Q: What are the target and the starting design?

A: The target is a DUF1465 family protein from Erythrobacteraceae: MPTRDINCEIIEELYSQALVLADDARTVFDLRRTDTAVQPDDLTRVALSIEGLRTTTRLMHVLAWLLNQRAYRSGELSAGQLARSGRLPDEPPADADNLALLEPATRALIEEGEALHARVARLDREWRANAGEPPVEELRGRITAAFARG

The binder starts as this nanobody: QVQLQESGGGLVQAGGSLRLSCAASGRTISNYNMGWFRKAPGKEREFVAAITRLSGSTYYADSVKGRFAFSRDNAKNTVYLQMNSLKPEDTAVYYCVAVRRLRPLHSDASSYDYWGQGTQVTVSS

Co-folded model of the target and the binder:
């Protein structure tokens, strides 16, 4: 039976989501059209710049992690190479005062980026905790873990 | 394919309340970002509210913030928009929407994958 690795399916779905969020982030955080300042716009522009950088950084770390996972599953990285290069970096949470100044869709995008980063961080911890010796155990444990997380 | 059906619209006096429902079929709503848009005669469709797929956070247009509350009931595969302190300016057809992408919830309706048929809300003076 041609059983796909359920973790491979999880990685591809998350990768698709990350690409969508990254494209949305590029569009939302484009400030090039706002050079004539009204006083309230200055605070909003600073908040947008700060949270835009944080959001693009979170998504960049998520994408790098996902690409390493895809490379491991394609045979381009060994398990040891993945372990050394695959740790997901932390990122500070979005600042609530900054979020309060931003449009609803912009806040939603920032918070979805945080949620995606948190989910990938949880997978990183769980998969490293389950990584032991060589690959024989992977089929049995992965279906259970995926269903438990939903 | 997900199908969306709104209900709960009607005529209400200014200051009153309504609760809109949007029942989904075909797929679970937990797989989508969900939202509400509204269209008043002579105006463009405008963003009202959203609830995100992953974090479950709710977001509101400034014109409805503090008066409207968006919620989800996964057991019934249904989302709700509680509308309080209604004003004549809230008169519109309200559309439930679902989308995988989050951009741009407030302005570009063309990005949304699925739309309900709409339910009329009329707020009298």
């Amino acid at each position: 039976m041609p059983t796909r690795d359920i973790n491979c399916e999880i990685i591809e779905e998350l990768y698709s989501q990350a690409l969508v969020l990254a494209d949305d982030a590029r569009t939302v955080f484009d400030l090039r059209r706002t050079d004539t300042a009204v006083q309230p716009d200055d605070l909003t522009r600073v908040a947008l710049s700060i949270e835009g950088l944080r959001t693009t950084t979170r998504l960049m770390h998520v994408l790098a992690w996902l690409l390493n996972q895809r490379a491991y599953r394609s045979g381009e990285l060994s398990a040891g190479q993945l372990a050394r290069s695959g740790r997901l970096p932390d990122e500070p949470p979005a600042d609530a005062d900054n979020l309060a100044l931003l449009e609803p869709a912009t806040r939603a995008l920032i918070e979805e980026g945080e949620a995606l980063h948190a989910r990938v961080a949880r997978l990183d911890r769980e998969w490293r905790a389950n990584a032991g010796e060589p690959p024989v155990e992977e089929l049995r444990g992965r279906i259970t873990a995926a269903f438990a997380r939903g | 394919q997900v199908q969306l059906q709104e209900s709960g619209g009607g005529l209400v006096q200014a200051g009153g309340s309504l609760r809109l429902s949007c029942a989904a079929s075909g797929r679970t709503i937990s797989n989508y970002n969900m939202g509400w848009f509204r269209k008043a005669p002579g105006k463009e469709r405008e963003f009202v509210a959203a609830i995100t797929r992953l974090s479950g956070s709710t977001y509101y247009a400034d014109s409805v913030k503090g008066r409207f509350a968006f919620s989800r009931d996964n057991a019934k595969n249904t989302v709700y928009l509680q509308m309080n302190s209604l004003k004549p300016e809230d008169t519109a057809v309200y559309y439930c929407v679902a989308v995988r992408r989050l951009r741009p919830l407030h302005s570009d309706a063309s990005s949304y994958d699925y739309w309900g048929q709409g339910t009329q809300v009329t707020v009298s003076s």

Numbering is sequential along each chain, with no antibody scheme. The structures are computed and the binding changes are a model's estimates of each interface, so nothing is measured.

Q: How does the nanobody sit?

A: It rests on a helical, largely acidic surface. In CDR2, T52, L54 and S55 hydrogen-bond to target E112, S57 and Y59 to target E111, and R53 to target Q17. In CDR3, R100 forms a salt bridge with target E13, R101 forms others with target D23 and D24, and L102 packs against target A108, L109 and E112. This design is the first baseline, the best so far, against which a trial is compared.

Q: What does R101D do in the first trial?

A: Besides its salt bridges to target D23 and D24, R101 packs against target V20. The variant is predicted to bind worse, and the model cannot place it reliably. Aspartate probably turns attraction to those two acids into repulsion.

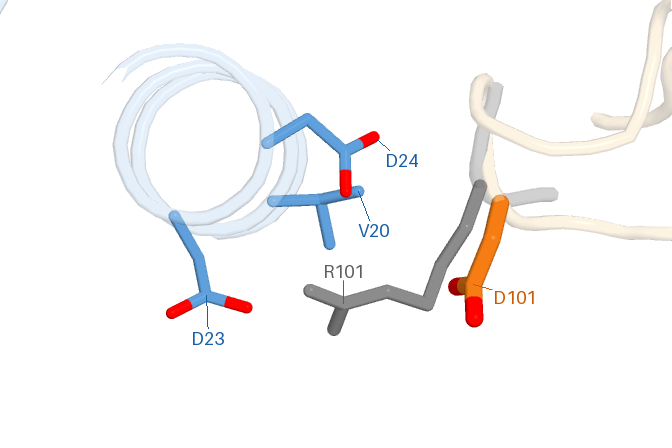
R101D beside target V20, D23 and D24, with the old side chain gray, the new one orange and target residues blue. The close-ups each come from a single predicted structure, whose polar contacts are dashed; the text counts only contacts that most of the models share.

Q: And S55A?

A: S55 hydrogen-bonds to target E112 through both backbone and side chain. The modelled interaction gets stronger, and S55A enters the baseline. Alanine keeps the backbone bond and packs against target E111, while binder N31 gains contact with target E13 and Y59 leaves target P104. The hydroxyl appears dispensable.

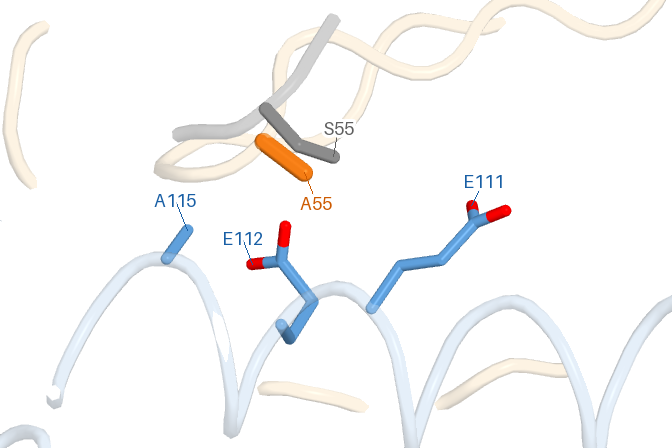
S55A with target E111, E112 and A115.

Q: What about T52V/R103V?

A: T52 packs against target E112 and hydrogen-bonds to it, while R103 only grazes target D24. Predicted binding is greatly reduced, with no dependable pose. Valine has threonine's shape without its hydroxyl, so a lost bond to E112 is plausible, but the two substitutions cannot be separated.

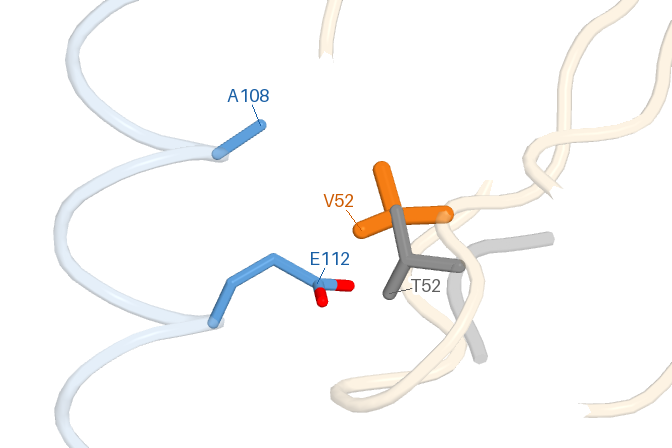
T52V with target A108 and E112.

Q: How does R53K/L102I fare?

A: In this baseline, R53 lies against target Q17 and hydrogen-bonds to its backbone, and L102 packs on target L21. The pair comes out ahead in the prediction and is carried forward. K53 only brushes target Q17 and E112, but I102 makes a backbone hydrogen bond to target D24 and packs against D24, A108, L109 and E112. Y59 also regains target P104. Isoleucine may seat the loop better, though this trial cannot divide the credit.

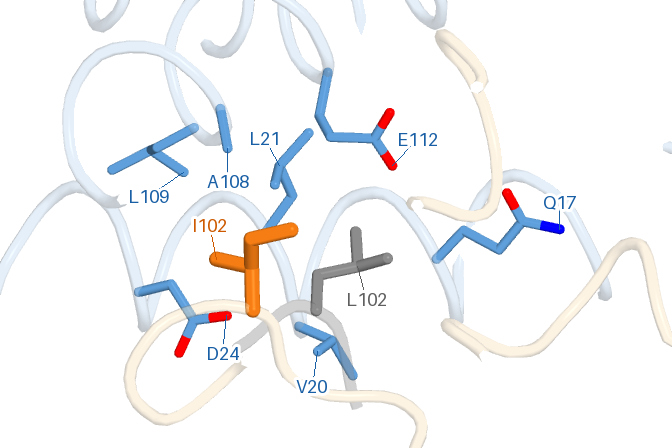
L102I among target Q17, V20, L21, D24, A108, L109 and E112.

Q: What happens with L105H?

A: Binder L105 has no lasting contact with the target. The modelled interaction gets weaker. Histidine makes no lasting contact either, but I102 loses its hold on target D24 and A108, suggesting an indirect effect through the shape of CDR3.

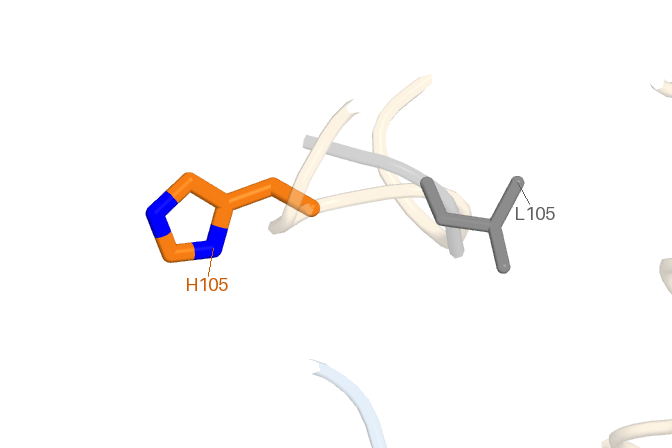
L105H, with no target residue near enough to draw.

Q: And R100K/P104I/L105H together?

A: R100 now just skims target S16 and V20, and binder P104 and L105 have no consistent contacts. This combination is predicted to bind worse. K100 and I104 find no steady partner, and H105 grazes target A105. N31 loses a hydrogen bond to target E13, and I102 again lets go of target D24. That echoes L105H alone, although any of the substitutions could contribute.

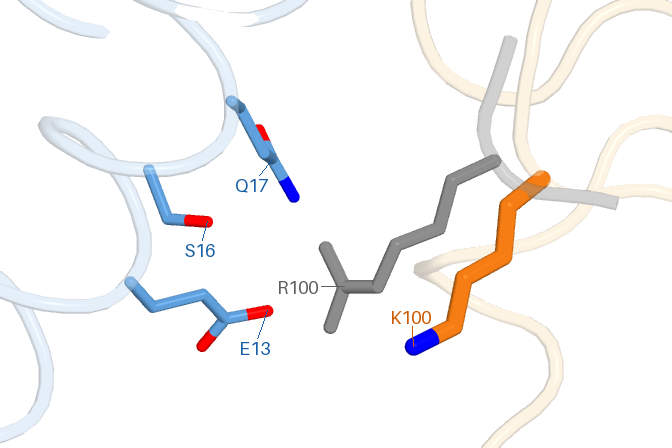
R100K with target E13, S16 and Q17.

Q: What does L54M do?

A: L54 packs against target E112 and L116, and its backbone hydrogen-bonds to E112. The variant falls far behind in the prediction, and its placement is uncertain. Methionine is also hydrophobic, but its longer, flexible chain may fit less snugly than branched leucine.

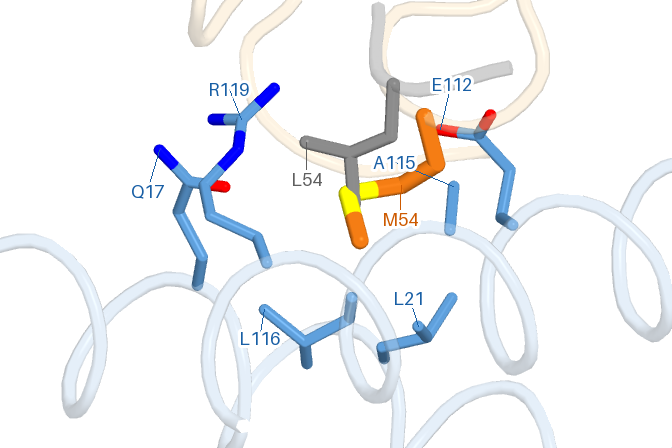
L54M laid onto the earlier design's pose, with target Q17, L21, E112, A115, L116 and R119.

Q: What about R100D/R103L?

A: R100 lightly touches target S16 and V20, while R103 here rests on target T27 and V28. Predicted binding is reduced. D100 only brushes target V20, and L103 only brushes target D24. Removing two positive charges and adding a negative one probably suits this acidic surface poorly, though neither substitution is isolated.

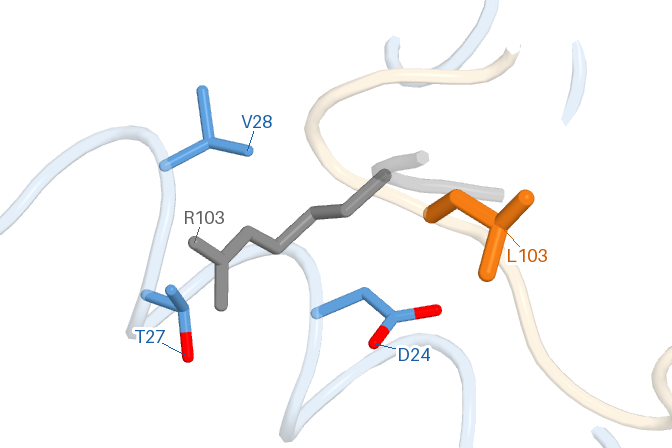
R103L with target D24, T27 and V28.

Q: How does G56D turn out?

A: G56 makes only glancing contact with target E112. The variant comes out behind in the prediction. Aspartate's contact is just as faint, so the contacts offer no explanation. A negative charge near E112 or the loss of glycine's backbone freedom could be responsible.

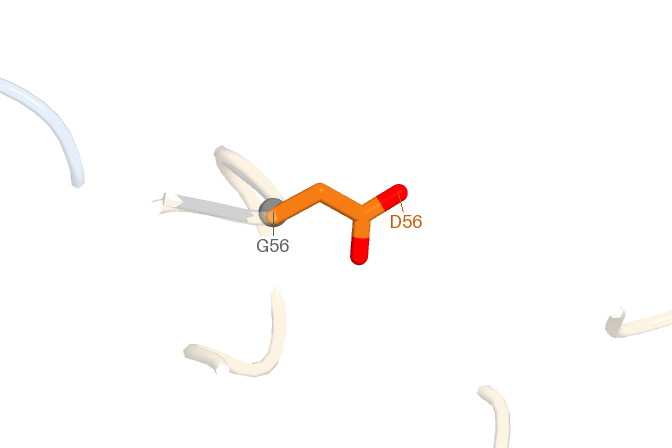
G56D, with no target residue within drawing range.

Q: And G56L/Y59L?

A: G56 skims target E112, and Y59 lies across target P104 and A108. The modelled interaction gets much weaker, and no convincing pose emerges. Leucine may strain the CDR2 turn at 56, fail to replace the broad aromatic ring at 59, or both.

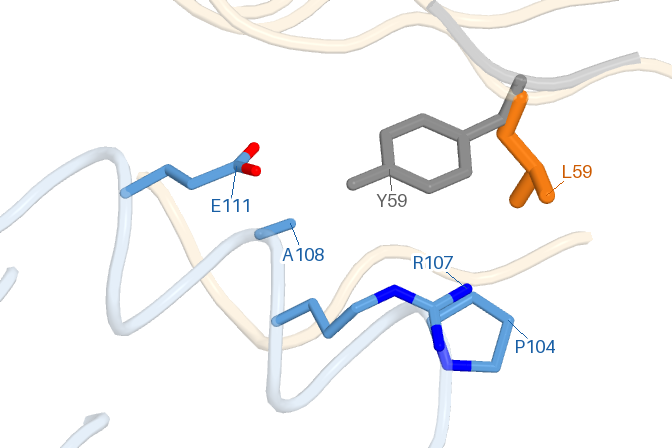
Y59L laid onto the earlier design's pose, with target P104, R107, A108 and E111.

Q: What comes of L54S?

A: This replaces the leucine that packs on target E112 and L116 and bonds to E112 through its backbone. The variant is predicted to bind far worse and cannot be positioned with confidence. Small, polar serine probably leaves L116 uncovered. Taken with L54M, this suggests that both hydrophobic bulk and shape matter.

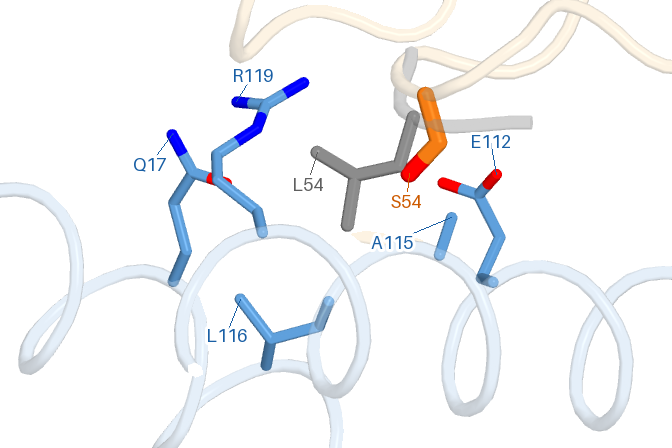
L54S laid onto the earlier design's pose, with target Q17, E112, A115, L116 and R119.

Q: What does P104I do by itself?

A: Binder P104 has no steady contact with the target. Predicted binding is improved, and P104I joins the baseline. Isoleucine has no steady contact either, so the contacts do not explain the gain. Removing proline's backbone constraint may let CDR3 settle differently.

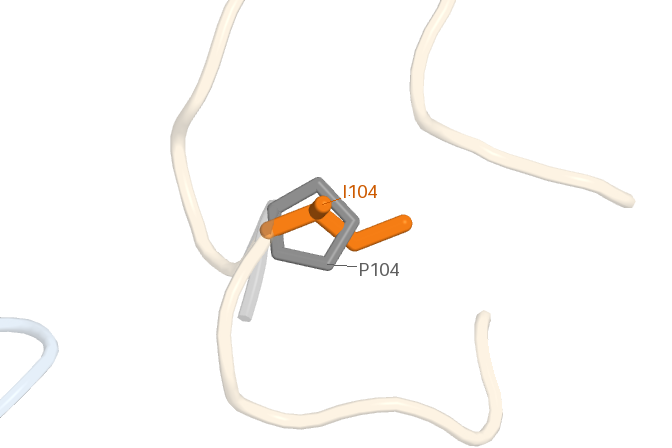
P104I, with no target residue close enough to show.

Q: And L105H on this baseline?

A: L105 now grazes target A108. The modelled interaction gets much weaker. Histidine brushes target A105 instead, a shift too small to account for the drop.

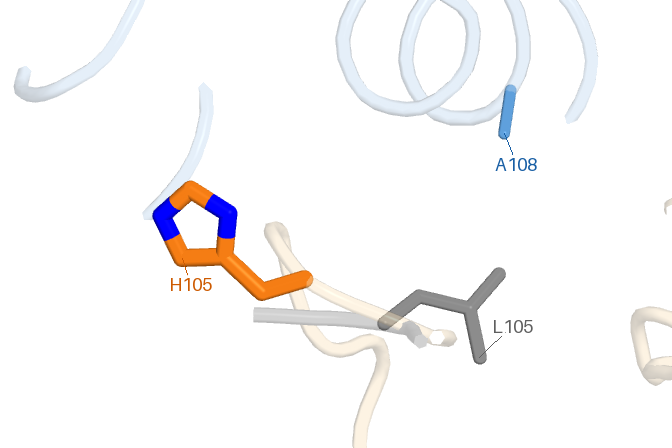
L105H with target A108.

Q: What about R103L/L105H/H106S?

A: R103 now forms salt bridges with target D23 and D24 and packs on D24 and T27. L105 grazes target A108, and H106 grazes target P104 and A105. The combination comes out ahead in the prediction and becomes the baseline.

L103 just brushes target A105, and H105 and S106 have no lasting contacts. Elsewhere, K53 packs on target Q17, S57 on target A108 and Y59 on target A105, while T52 loses its packing on target E112 and I102 on target A108. The altered CDR3 may let CDR2 settle better. No single substitution earns the credit, and the effect of H105 seems to depend on its neighbors.

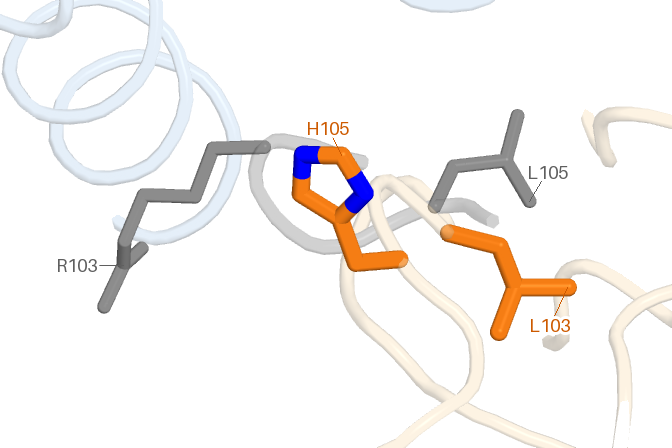
R103L and L105H, with the old binder laid onto the new pose and no target residue near enough to draw.

Q: How does K53P/I102Y/D108S fare?

A: K53 packs on target Q17 and makes a backbone hydrogen bond to target E112. I102 packs on target D24 and L109 and bonds to D24 through its backbone, while binder D108 has no steady contact. Predicted binding is sharply reduced.

P53 packs on E112, but proline has no backbone NH to donate a bond. Y102 keeps the D24 bond yet packs on target V20 and L21 instead, and S108 stays clear. Despite some new contacts elsewhere, R101 loses its packing on D24. Either the lost bond or the bulky ring could be to blame.

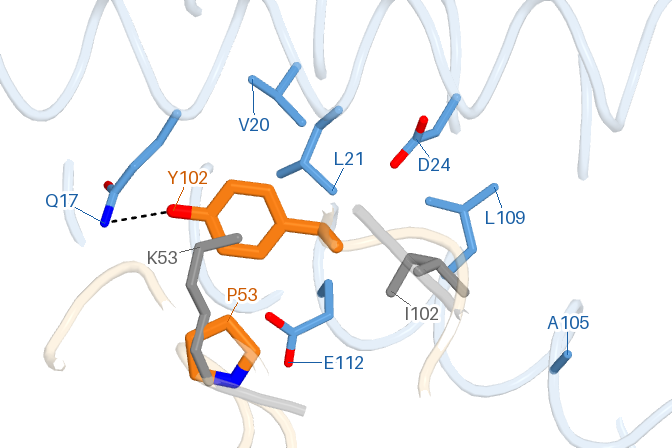
I102Y and K53P with target Q17, V20, L21, D24, A105, L109 and E112.

Q: What does the reversion I102L do?

A: I102 holds target D24 by a backbone bond and packs on D24 and L109. The variant is predicted to bind much worse. Leucine touches target L21, D24, L109 and E112 but lacks that bond. S57, Y59 and R101 lose their packing on target A108, A105 and D24, respectively. Isoleucine's branch close to the backbone probably positions this version of the loop better, even though leucine touches more.

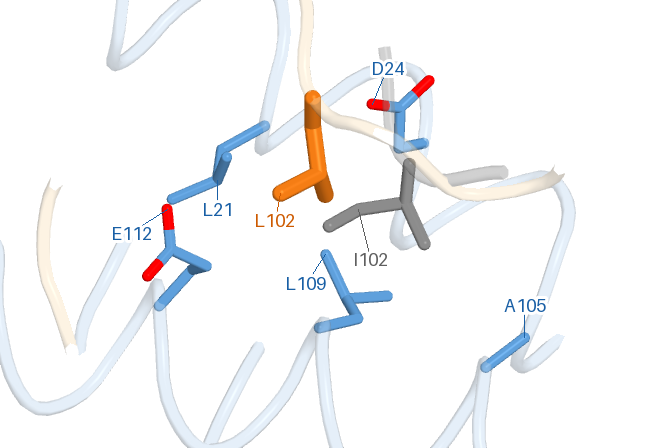
I102L with target L21, D24, A105, L109 and E112.

Q: And the reversion K53R?

A: K53 rests on target Q17, with its backbone bonded to target E112. It comes out far behind in the prediction when changed to arginine. R53 packs on Q17 and bonds to its backbone, but the E112 bond disappears, along with the same S57, Y59 and R101 packing. Since the charge is unchanged, arginine's larger head group may be shifting the pose.

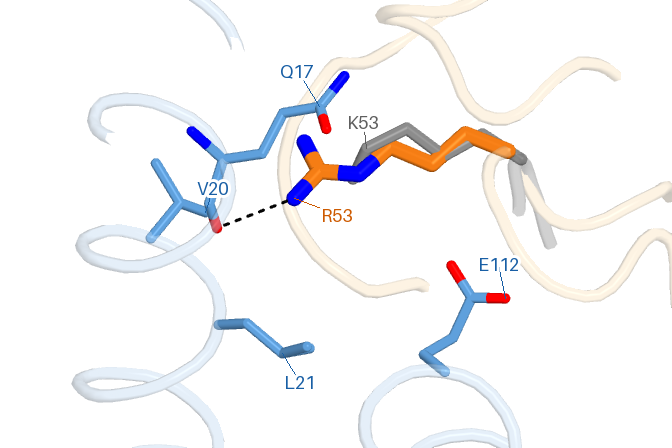
K53R with target Q17, V20, L21 and E112.

Q: What happens with R100L?

A: In this baseline R100 hydrogen-bonds to target S16. The modelled interaction gets far weaker. Leucine makes no steady contact, and K53, S57 and Y59 lose packing on target Q17, A108 and A105, respectively. Arginine's reach and hydrogen bonding probably help anchor this edge, consistent with the lysine and aspartate combinations also falling behind.

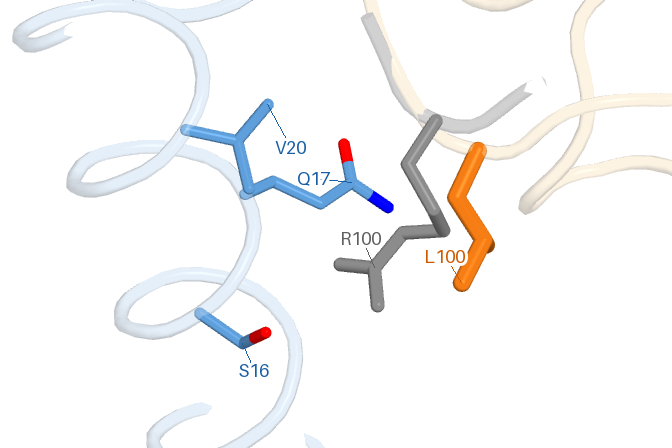
R100L with target S16, Q17 and V20.

Q: Which design is best overall?

A: The one carrying R53K/S55A/L102I/R103L/P104I/L105H/H106S is predicted to bind far better than the start, with a confidently modelled interface. Its sequence is: QVQLQESGGGLVQAGGSLRLSCAASGRTISNYNMGWFRKAPGKEREFVAAITKLAGSTYYADSVKGRFAFSRDNAKNTVYLQMNSLKPEDTAVYYCVAVRRILIHSSDASSYDYWGQGTQVTVSS

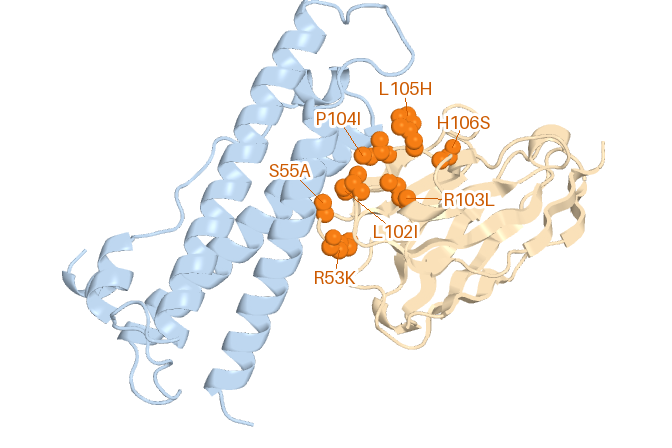
The final complex, with the target pale blue, the binder pale orange and side chains that differ from the start as orange spheres.

Q: What does this target want from a binder?

A: The predictions favor a CDR2 that surrounds target E112 with hydrogen bonds, from T52 and the backbones of K53, L54 and A55. They favor lysine at 53 against target Q17, leucine at 54 against target L116, and small alanine at 55 beside target E111. The preferred design also keeps glycine at 56, S57 bonded to target E111, and Y59 spread over target P104, A105 and A108.

In CDR3, they favor arginine at 100 to reach target S16, arginine at 101 to pair with target D23 and D24, and isoleucine at 102 against target D24 and L109. Binder positions 103 to 106 seem to act indirectly and are best judged together.

They argue against aspartate at 56 or 101, methionine or serine at 54, leucine at 100, and L105H on its own. Even conservative swaps, arginine at 53 or leucine at 102, are predicted to be costly in the best design.